The target was the mercuric transport protein periplasmic component from Candidatus Thioglobus sp.

Target sequence, possibly a single domain of the protein: MLCMMLLVGGSAVALEKLKMVSLAVPTMNCAMCPITVSKSLMNIPGVQIVDAQLEEGIVQVSFNDQVTGIDAMTYATKMAGYPSYLIKE

Starting nanobody, numbered sequentially along the chain: QVQLQESGGGLVQSGGSLRLSCAASRNIGNFIVMGWYRQAPGNQRELVASIFYDGRIYYVDSVKGRFTISRDIAENTVYLQMNSLNPEDTAVYYCKGLLGIGDDAYDYWGKGTQVTVSS

Here is the predicted structure of the unmutated complex.
Amino acid sequence: MLCMMLLVGGSAVALEKLKMVSLAVPTMNCAMCPITVSKSLMNIPGVQIVDAQLEEGIVQVSFNDQVTGIDAMTYATKMAGYPSYLIKE
Amino acid sequence: QVQLQESGGGLVQSGGSLRLSCAASRNIGNFIVMGWYRQAPGNQRELVASIFYDGRIYYVDSVKGRFTISRDIAENTVYLQMNSLNPEDTAVYYCKGLLGIGDDAYDYWGKGTQVTVSS
């Protein structure tokens, strides 16, 4: 009987499981800058949620790491004119 | 390796003032942004004020006009002047610095200093 096997077993990746990272965006220095940064990231397939925090100089990104990754994100913000840096723990 | 050390907290009556200091073990001019955060019991840590490498300053609405963030690069110190304090300002106040190295950024946090405002 496997009715709950989709949910159990410590599956490495659950359906719709999202990873979250923070990117430092030091050049995000104007009222419209967060909009541009957010749009550049939302255009990436696999990115689900983008929260640009102008007062902290960061953007938080929730994404499916089986679809996209950090390099795509930092490339997208760079091409939009806003180089970004992965915040390491 | 960077260390941040807060000081200046304490007990103060409502309407009073305190000045917090955050001394860094390295040159603070190299930080992308430095800021003050606070955490009251049972709450999430929240931003209070930030100051960027280029001198930009931001305040959350609840402290505008009452708090002033500043820095002294020569002394490697960031300050938070807190005026017109009320009991809702009671919290542990943390200094944070975000340092860019290469393609990465690194967060540094102080250990915090308690501010208690009595009614």

All structures and binding outcomes here were computed predictions, with no experimental measurement behind them.

The predicted effect of lysine in place of Ser50, in the binder's CDR2, was strongly negative. The serine had donated or accepted a hydrogen bond at the backbone of target Glu55, whereas the mutant could not be placed reliably on the target. Despite the acidic residues nearby, a long cationic side chain probably did not fit.

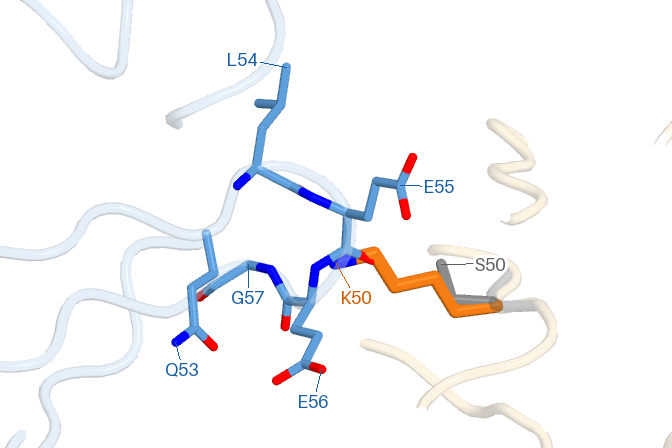
Lysine (orange) in place of Ser50 (gray), overlaid on the parent's pose near target Glu55 and Glu56 (blue). These views use one predicted model apiece and draw its polar contacts as dashes; only those that persist from model to model count as bonds in the text.

Compared with the parent, the binder carrying leucine in place of CDR2 Arg56 showed a large loss of predicted affinity. The arginine had hydrogen-bonded to the backbone of target Pro26 and rested against Asn29. Leucine's side chain cannot form such a bond, which may explain why no dependable binding mode emerged.

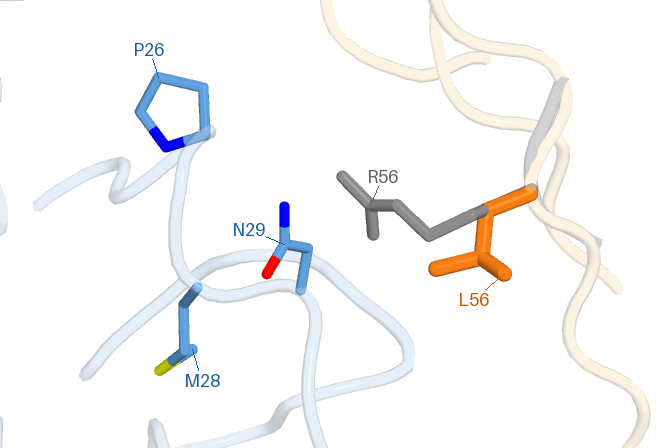
Leucine in place of Arg56, overlaid on the parent's pose near target Pro26, Met28 and Asn29.

With threonine in place of Phe52, also in CDR2, predicted binding was sharply down. The phenyl ring had covered target Glu55 and Gly57, and the mutant's position on the target was uncertain. Glycine leaves the backbone exposed for a flat ring to lie on, and threonine was probably too small to substitute.

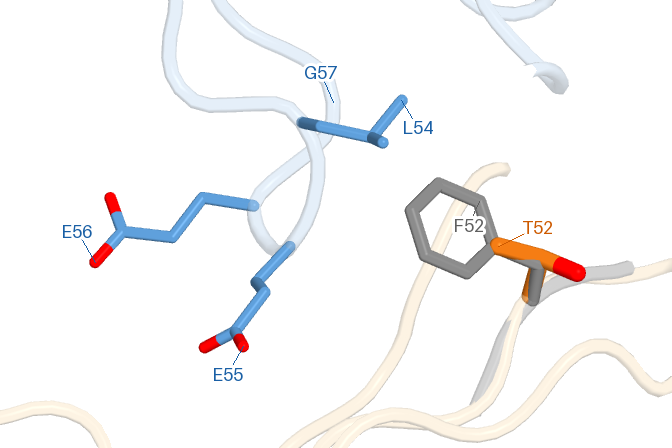
Threonine in place of Phe52, overlaid on the parent's pose near target Glu55 and Gly57.

The mutant with isoleucine in place of CDR1 Val33 was modelled as a much better binder and became the parent. Valine had only grazed target Glu56, while isoleucine reached Pro26 and Gly57, suggesting that its extra carbon filled a gap. Elsewhere, binder Ile32 met target Tyr85, binder Tyr58 met target Leu54, and binder Asp103 formed a main-chain hydrogen bond with target Leu86.

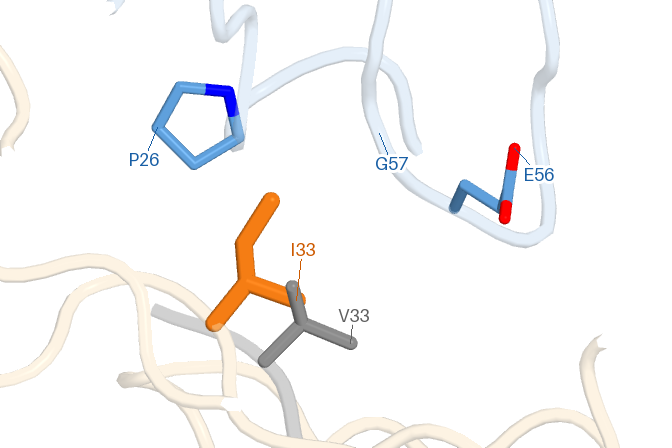
Isoleucine in place of Val33, with target Pro26, Glu56 and Gly57.

Predicted binding was reduced with tryptophan in place of CDR2 Tyr53. The tyrosine had lain against target Pro26, but the indole hardly reached it, and binder Ile32 lost target Tyr85. Aromatic rings pair well with proline, yet the larger ring apparently could not adopt the same position.

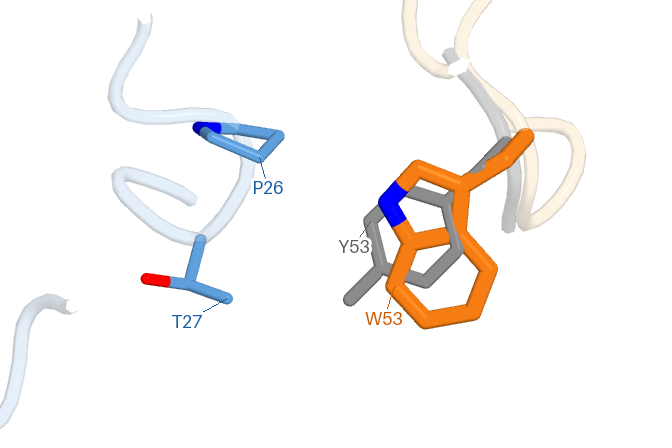
Tryptophan in place of Tyr53, with target Pro26 and Thr27.

The computed outcome for glutamate in place of CDR3 Tyr106 was a loss relative to the parent. The tyrosine had packed against target Lys88, which glutamate only brushed despite its complementary charge. The contacts of binder Ile32 with target Tyr85 and binder Asp103 with target Leu86 also disappeared. A broad surface against the lysine seemed more useful here than a negative charge.

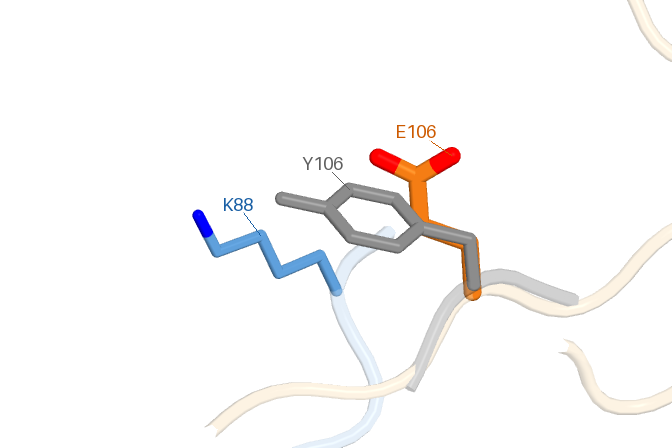
Glutamate in place of Tyr106, with target Lys88.

Asparagine in place of CDR2 Tyr58 had a negative effect on predicted binding. Tyrosine had spanned target Leu54 and Glu55, whereas the shorter, polar asparagine retained only Glu55. The loss of hydrophobic contact with the leucine was the likely cost.

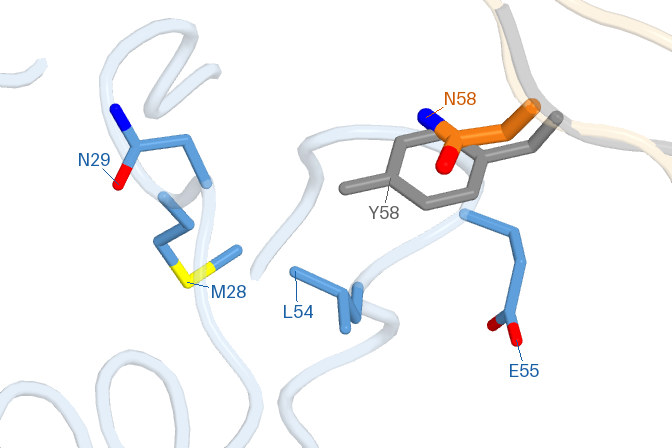
Asparagine in place of Tyr58, with target Leu54 and Glu55.

Relative to the parent, the binder with histidine in place of CDR3 Asp104 lost predicted affinity. Aspartate had leaned on target Lys88, and histidine kept that contact while adding Leu86. The contacts therefore did not explain the decline.

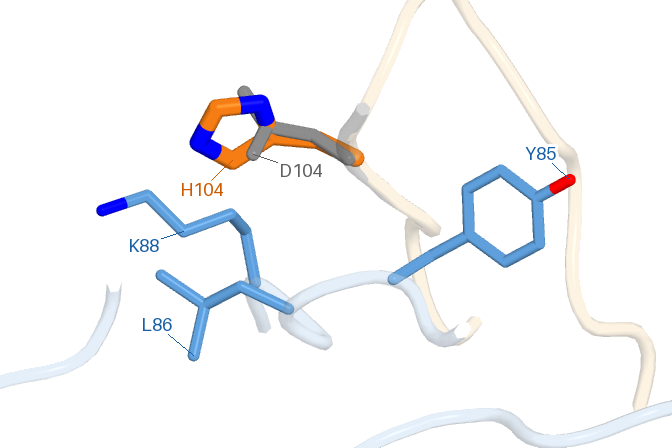
Histidine in place of Asp104, with target Tyr85, Leu86 and Lys88.

For leucine in place of CDR3 Gly100, predicted binding was up, and the mutation was carried forward. Glycine had made no persistent contact, while leucine lay against target Tyr85, plausibly providing a nonpolar partner for the ring. Binder Arg56 gained a hydrogen bond to the backbone of target Met28, and binder Leu98 reached target Ala24. In exchange, binder Ile32 left target Tyr85, and binder Ile33 and Phe52 left target Pro26.

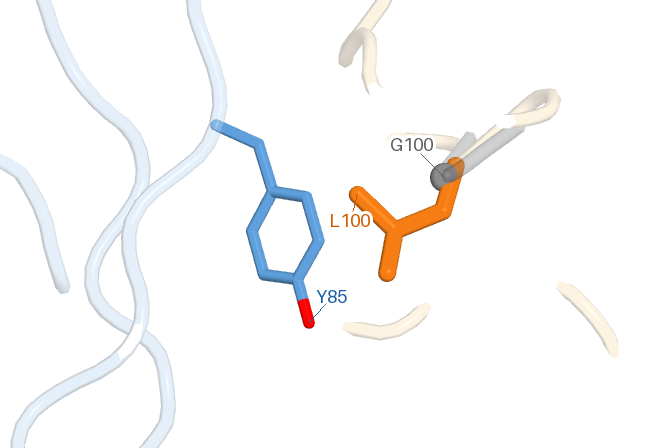
Leucine in place of Gly100, with target Tyr85.

The mutant with tyrosine in place of Asp104 looked neither better nor worse than the parent in predicted binding. In this parent the aspartate formed a salt bridge with target Lys88. Tyrosine gave up the bridge but touched both Lys88 and Leu86, while binder Leu98 lost target Ala24 and binder Asp107 lost target Ile87. The charge pair thus appeared dispensable.

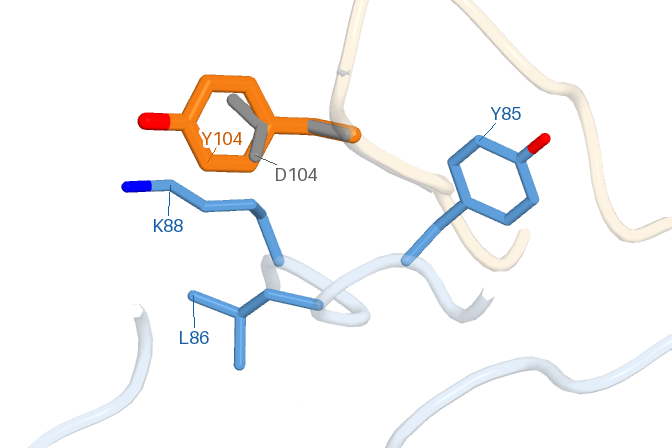
Tyrosine in place of Asp104, with target Tyr85, Leu86 and Lys88.

Predicted binding was essentially unchanged with glutamate in place of Asp104. Both acids rested against target Lys88 and formed a salt bridge with it. The flexible lysine presumably accommodated either length.

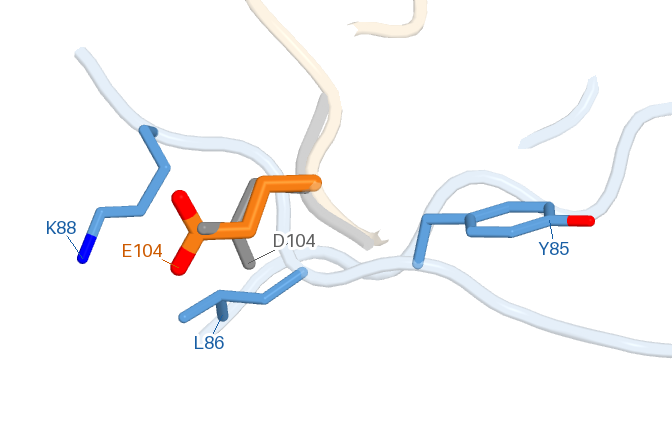
Glutamate in place of Asp104, with target Tyr85, Leu86 and Lys88.

For phenylalanine in place of Leu100, the computed outcome was a loss against the parent. The ring preserved leucine's contact with target Tyr85 and extended to Pro26. Added contact did not account for the result, although a bulky, rigid side chain may have fitted less comfortably.

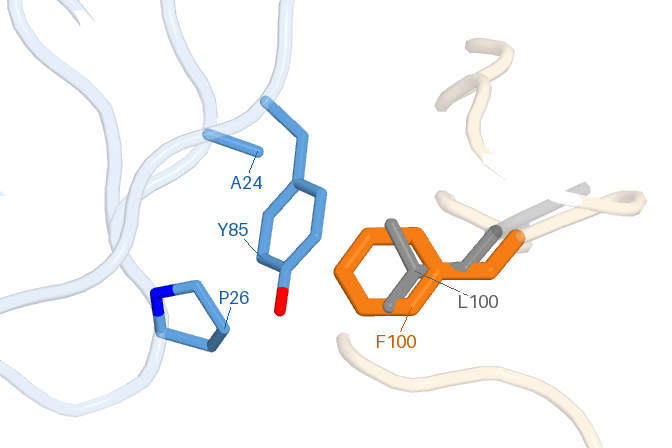
Phenylalanine in place of Leu100, with target Ala24, Pro26 and Tyr85.

Asparagine in place of Tyr58, now tested on the parent containing Leu100, had a strongly negative predicted effect. Position 58 again kept target Glu55 and lost Leu54. Binder Phe52 also shifted from target Glu55 to Pro26, suggesting that the tyrosine helped to seat the neighboring ring as well.

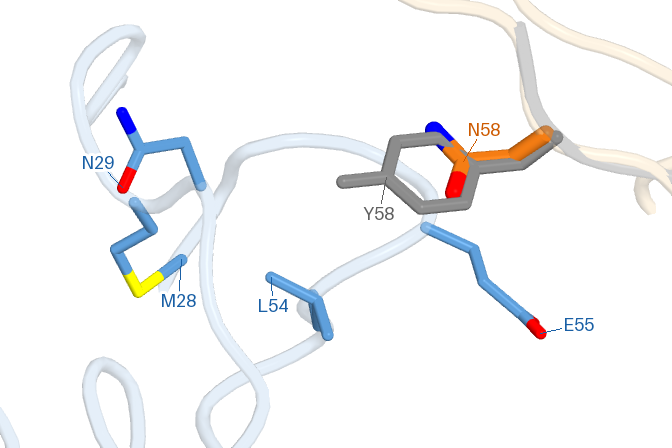
Asparagine in place of Tyr58, with target Met28, Asn29, Leu54 and Glu55.

Compared with the parent, the binder carrying proline in place of CDR3 Asp107 gained predicted affinity and became the new parent. Both residues contacted target Ile87, while binder Phe52 regained target Pro26 and binder Leu98 lost target Ala24. Proline may have suited the hydrophobic isoleucine better than a carboxylate did, or stiffened the loop, but the contacts did not distinguish these explanations.

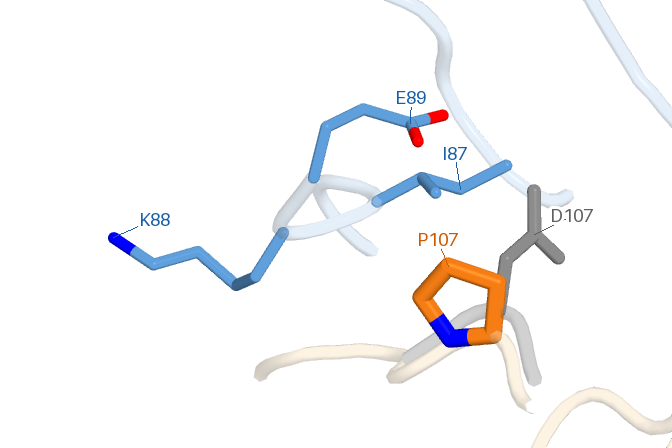
Proline in place of Asp107, with target Ile87, Lys88 and Glu89.

With valine in place of Asp104, predicted binding was flat. The aspartate touched target Lys88 without a salt bridge in this parent, and valine made the same contact. This supported the inference that the position did not need a charge.

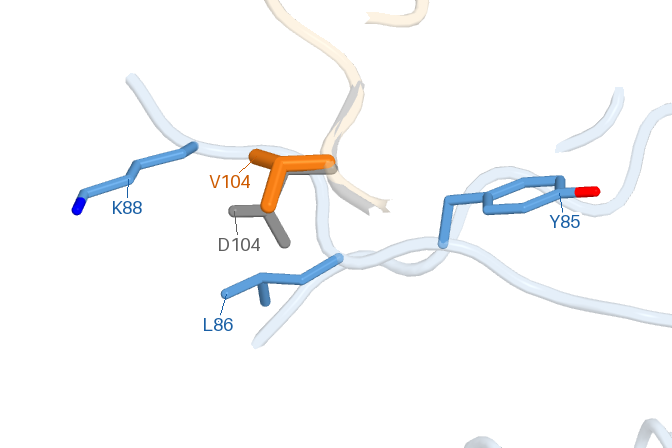
Valine in place of Asp104, with target Tyr85, Leu86 and Lys88.

The mutant with glutamine in place of Ser50 was modelled as a far worse binder than the parent. Glutamine kept serine's hydrogen bond to the backbone of target Glu55, added one to the backbone of Glu56, and pressed against that residue. However, binder framework Tyr37 lost both its hydrogen bond and its packing with target Glu56, and binder Phe52 lost target Glu55. As with lysine, a longer side chain probably crowded a site suited to serine.

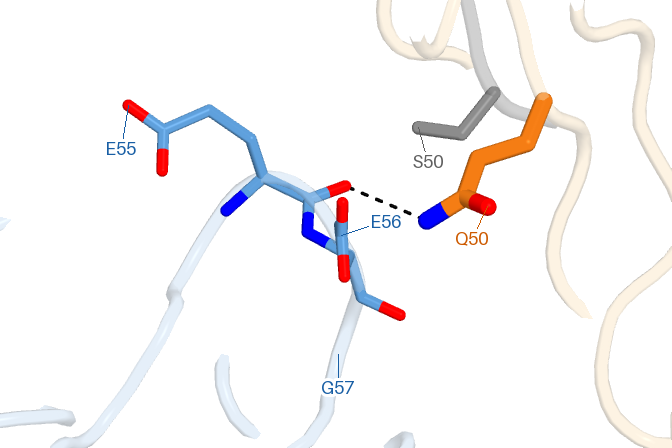
Glutamine in place of Ser50, with target Glu55, Glu56 and Gly57.

Predicted binding stayed about the same with alanine in place of Leu100, and leucine was retained. Alanine still touched target Tyr85, while binder Ile32 recovered its contact with that ring and binder Asp103 its main-chain hydrogen bond with target Leu86. A methyl group apparently sufficed, perhaps helped by these restored contacts.

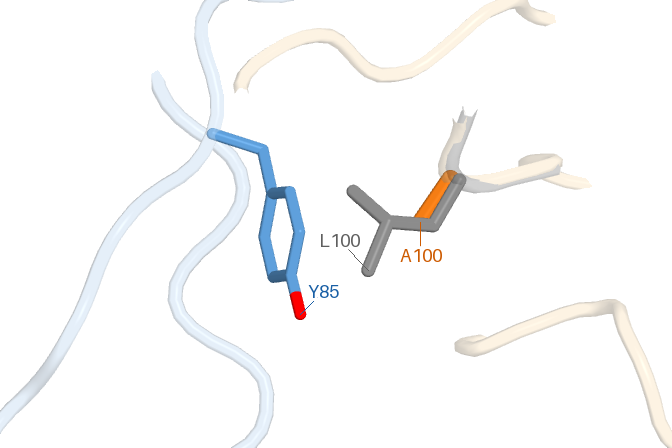
Alanine in place of Leu100, with target Tyr85.

The best design overall carried isoleucine in place of Val33, leucine in place of Gly100 and proline in place of Asp107. It had a confidently modelled interface and was predicted to bind far better than the starting nanobody.

Final sequence: QVQLQESGGGLVQSGGSLRLSCAASRNIGNFIIMGWYRQAPGNQRELVASIFYDGRIYYVDSVKGRFTISRDIAENTVYLQMNSLNPEDTAVYYCKGLLLIGDDAYPYWGKGTQVTVSS

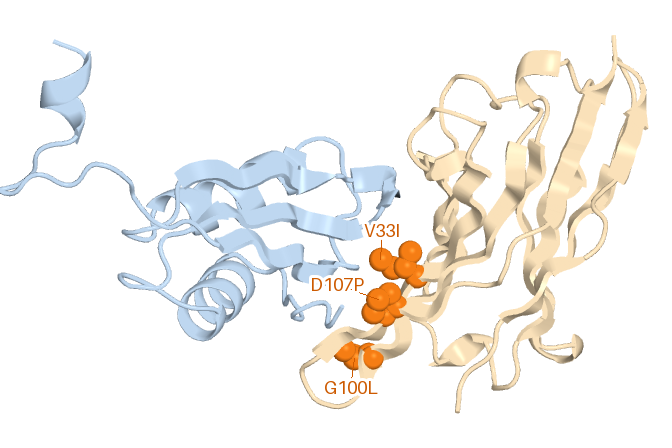
The final complex, with the target in pale blue, the binder in pale orange and the mutated side chains as orange spheres.

Around target Leu54 to Gly57, the predictions favored a small hydrogen-bonding serine at binder position 50, flanked by aromatic Phe52 and Tyr58, with framework Tyr37 and Leu47 against the target's glutamates. At the loop containing target Pro26, they favored isoleucine at binder position 33, tyrosine at 53 and an arginine at 56 able to bond to the target backbone. Along target Tyr85 to Lys88, where binder Ala105 supplied main-chain hydrogen bonds, they favored an aliphatic residue at 100, tyrosine at 106 and proline at 107. Position 104 tolerated aspartate, glutamate, tyrosine or valine, though histidine fared worse.

The predictions disfavored longer side chains at binder position 50, small polar replacements for the rings at 52 and 58, leucine at 56, tryptophan at 53 and phenylalanine at 100. Charges complementary to nearby target residues, lysine at 50 and glutamate at 106, were also disfavored, suggesting that close fit and backbone hydrogen bonds mattered more on this surface than charge pairing.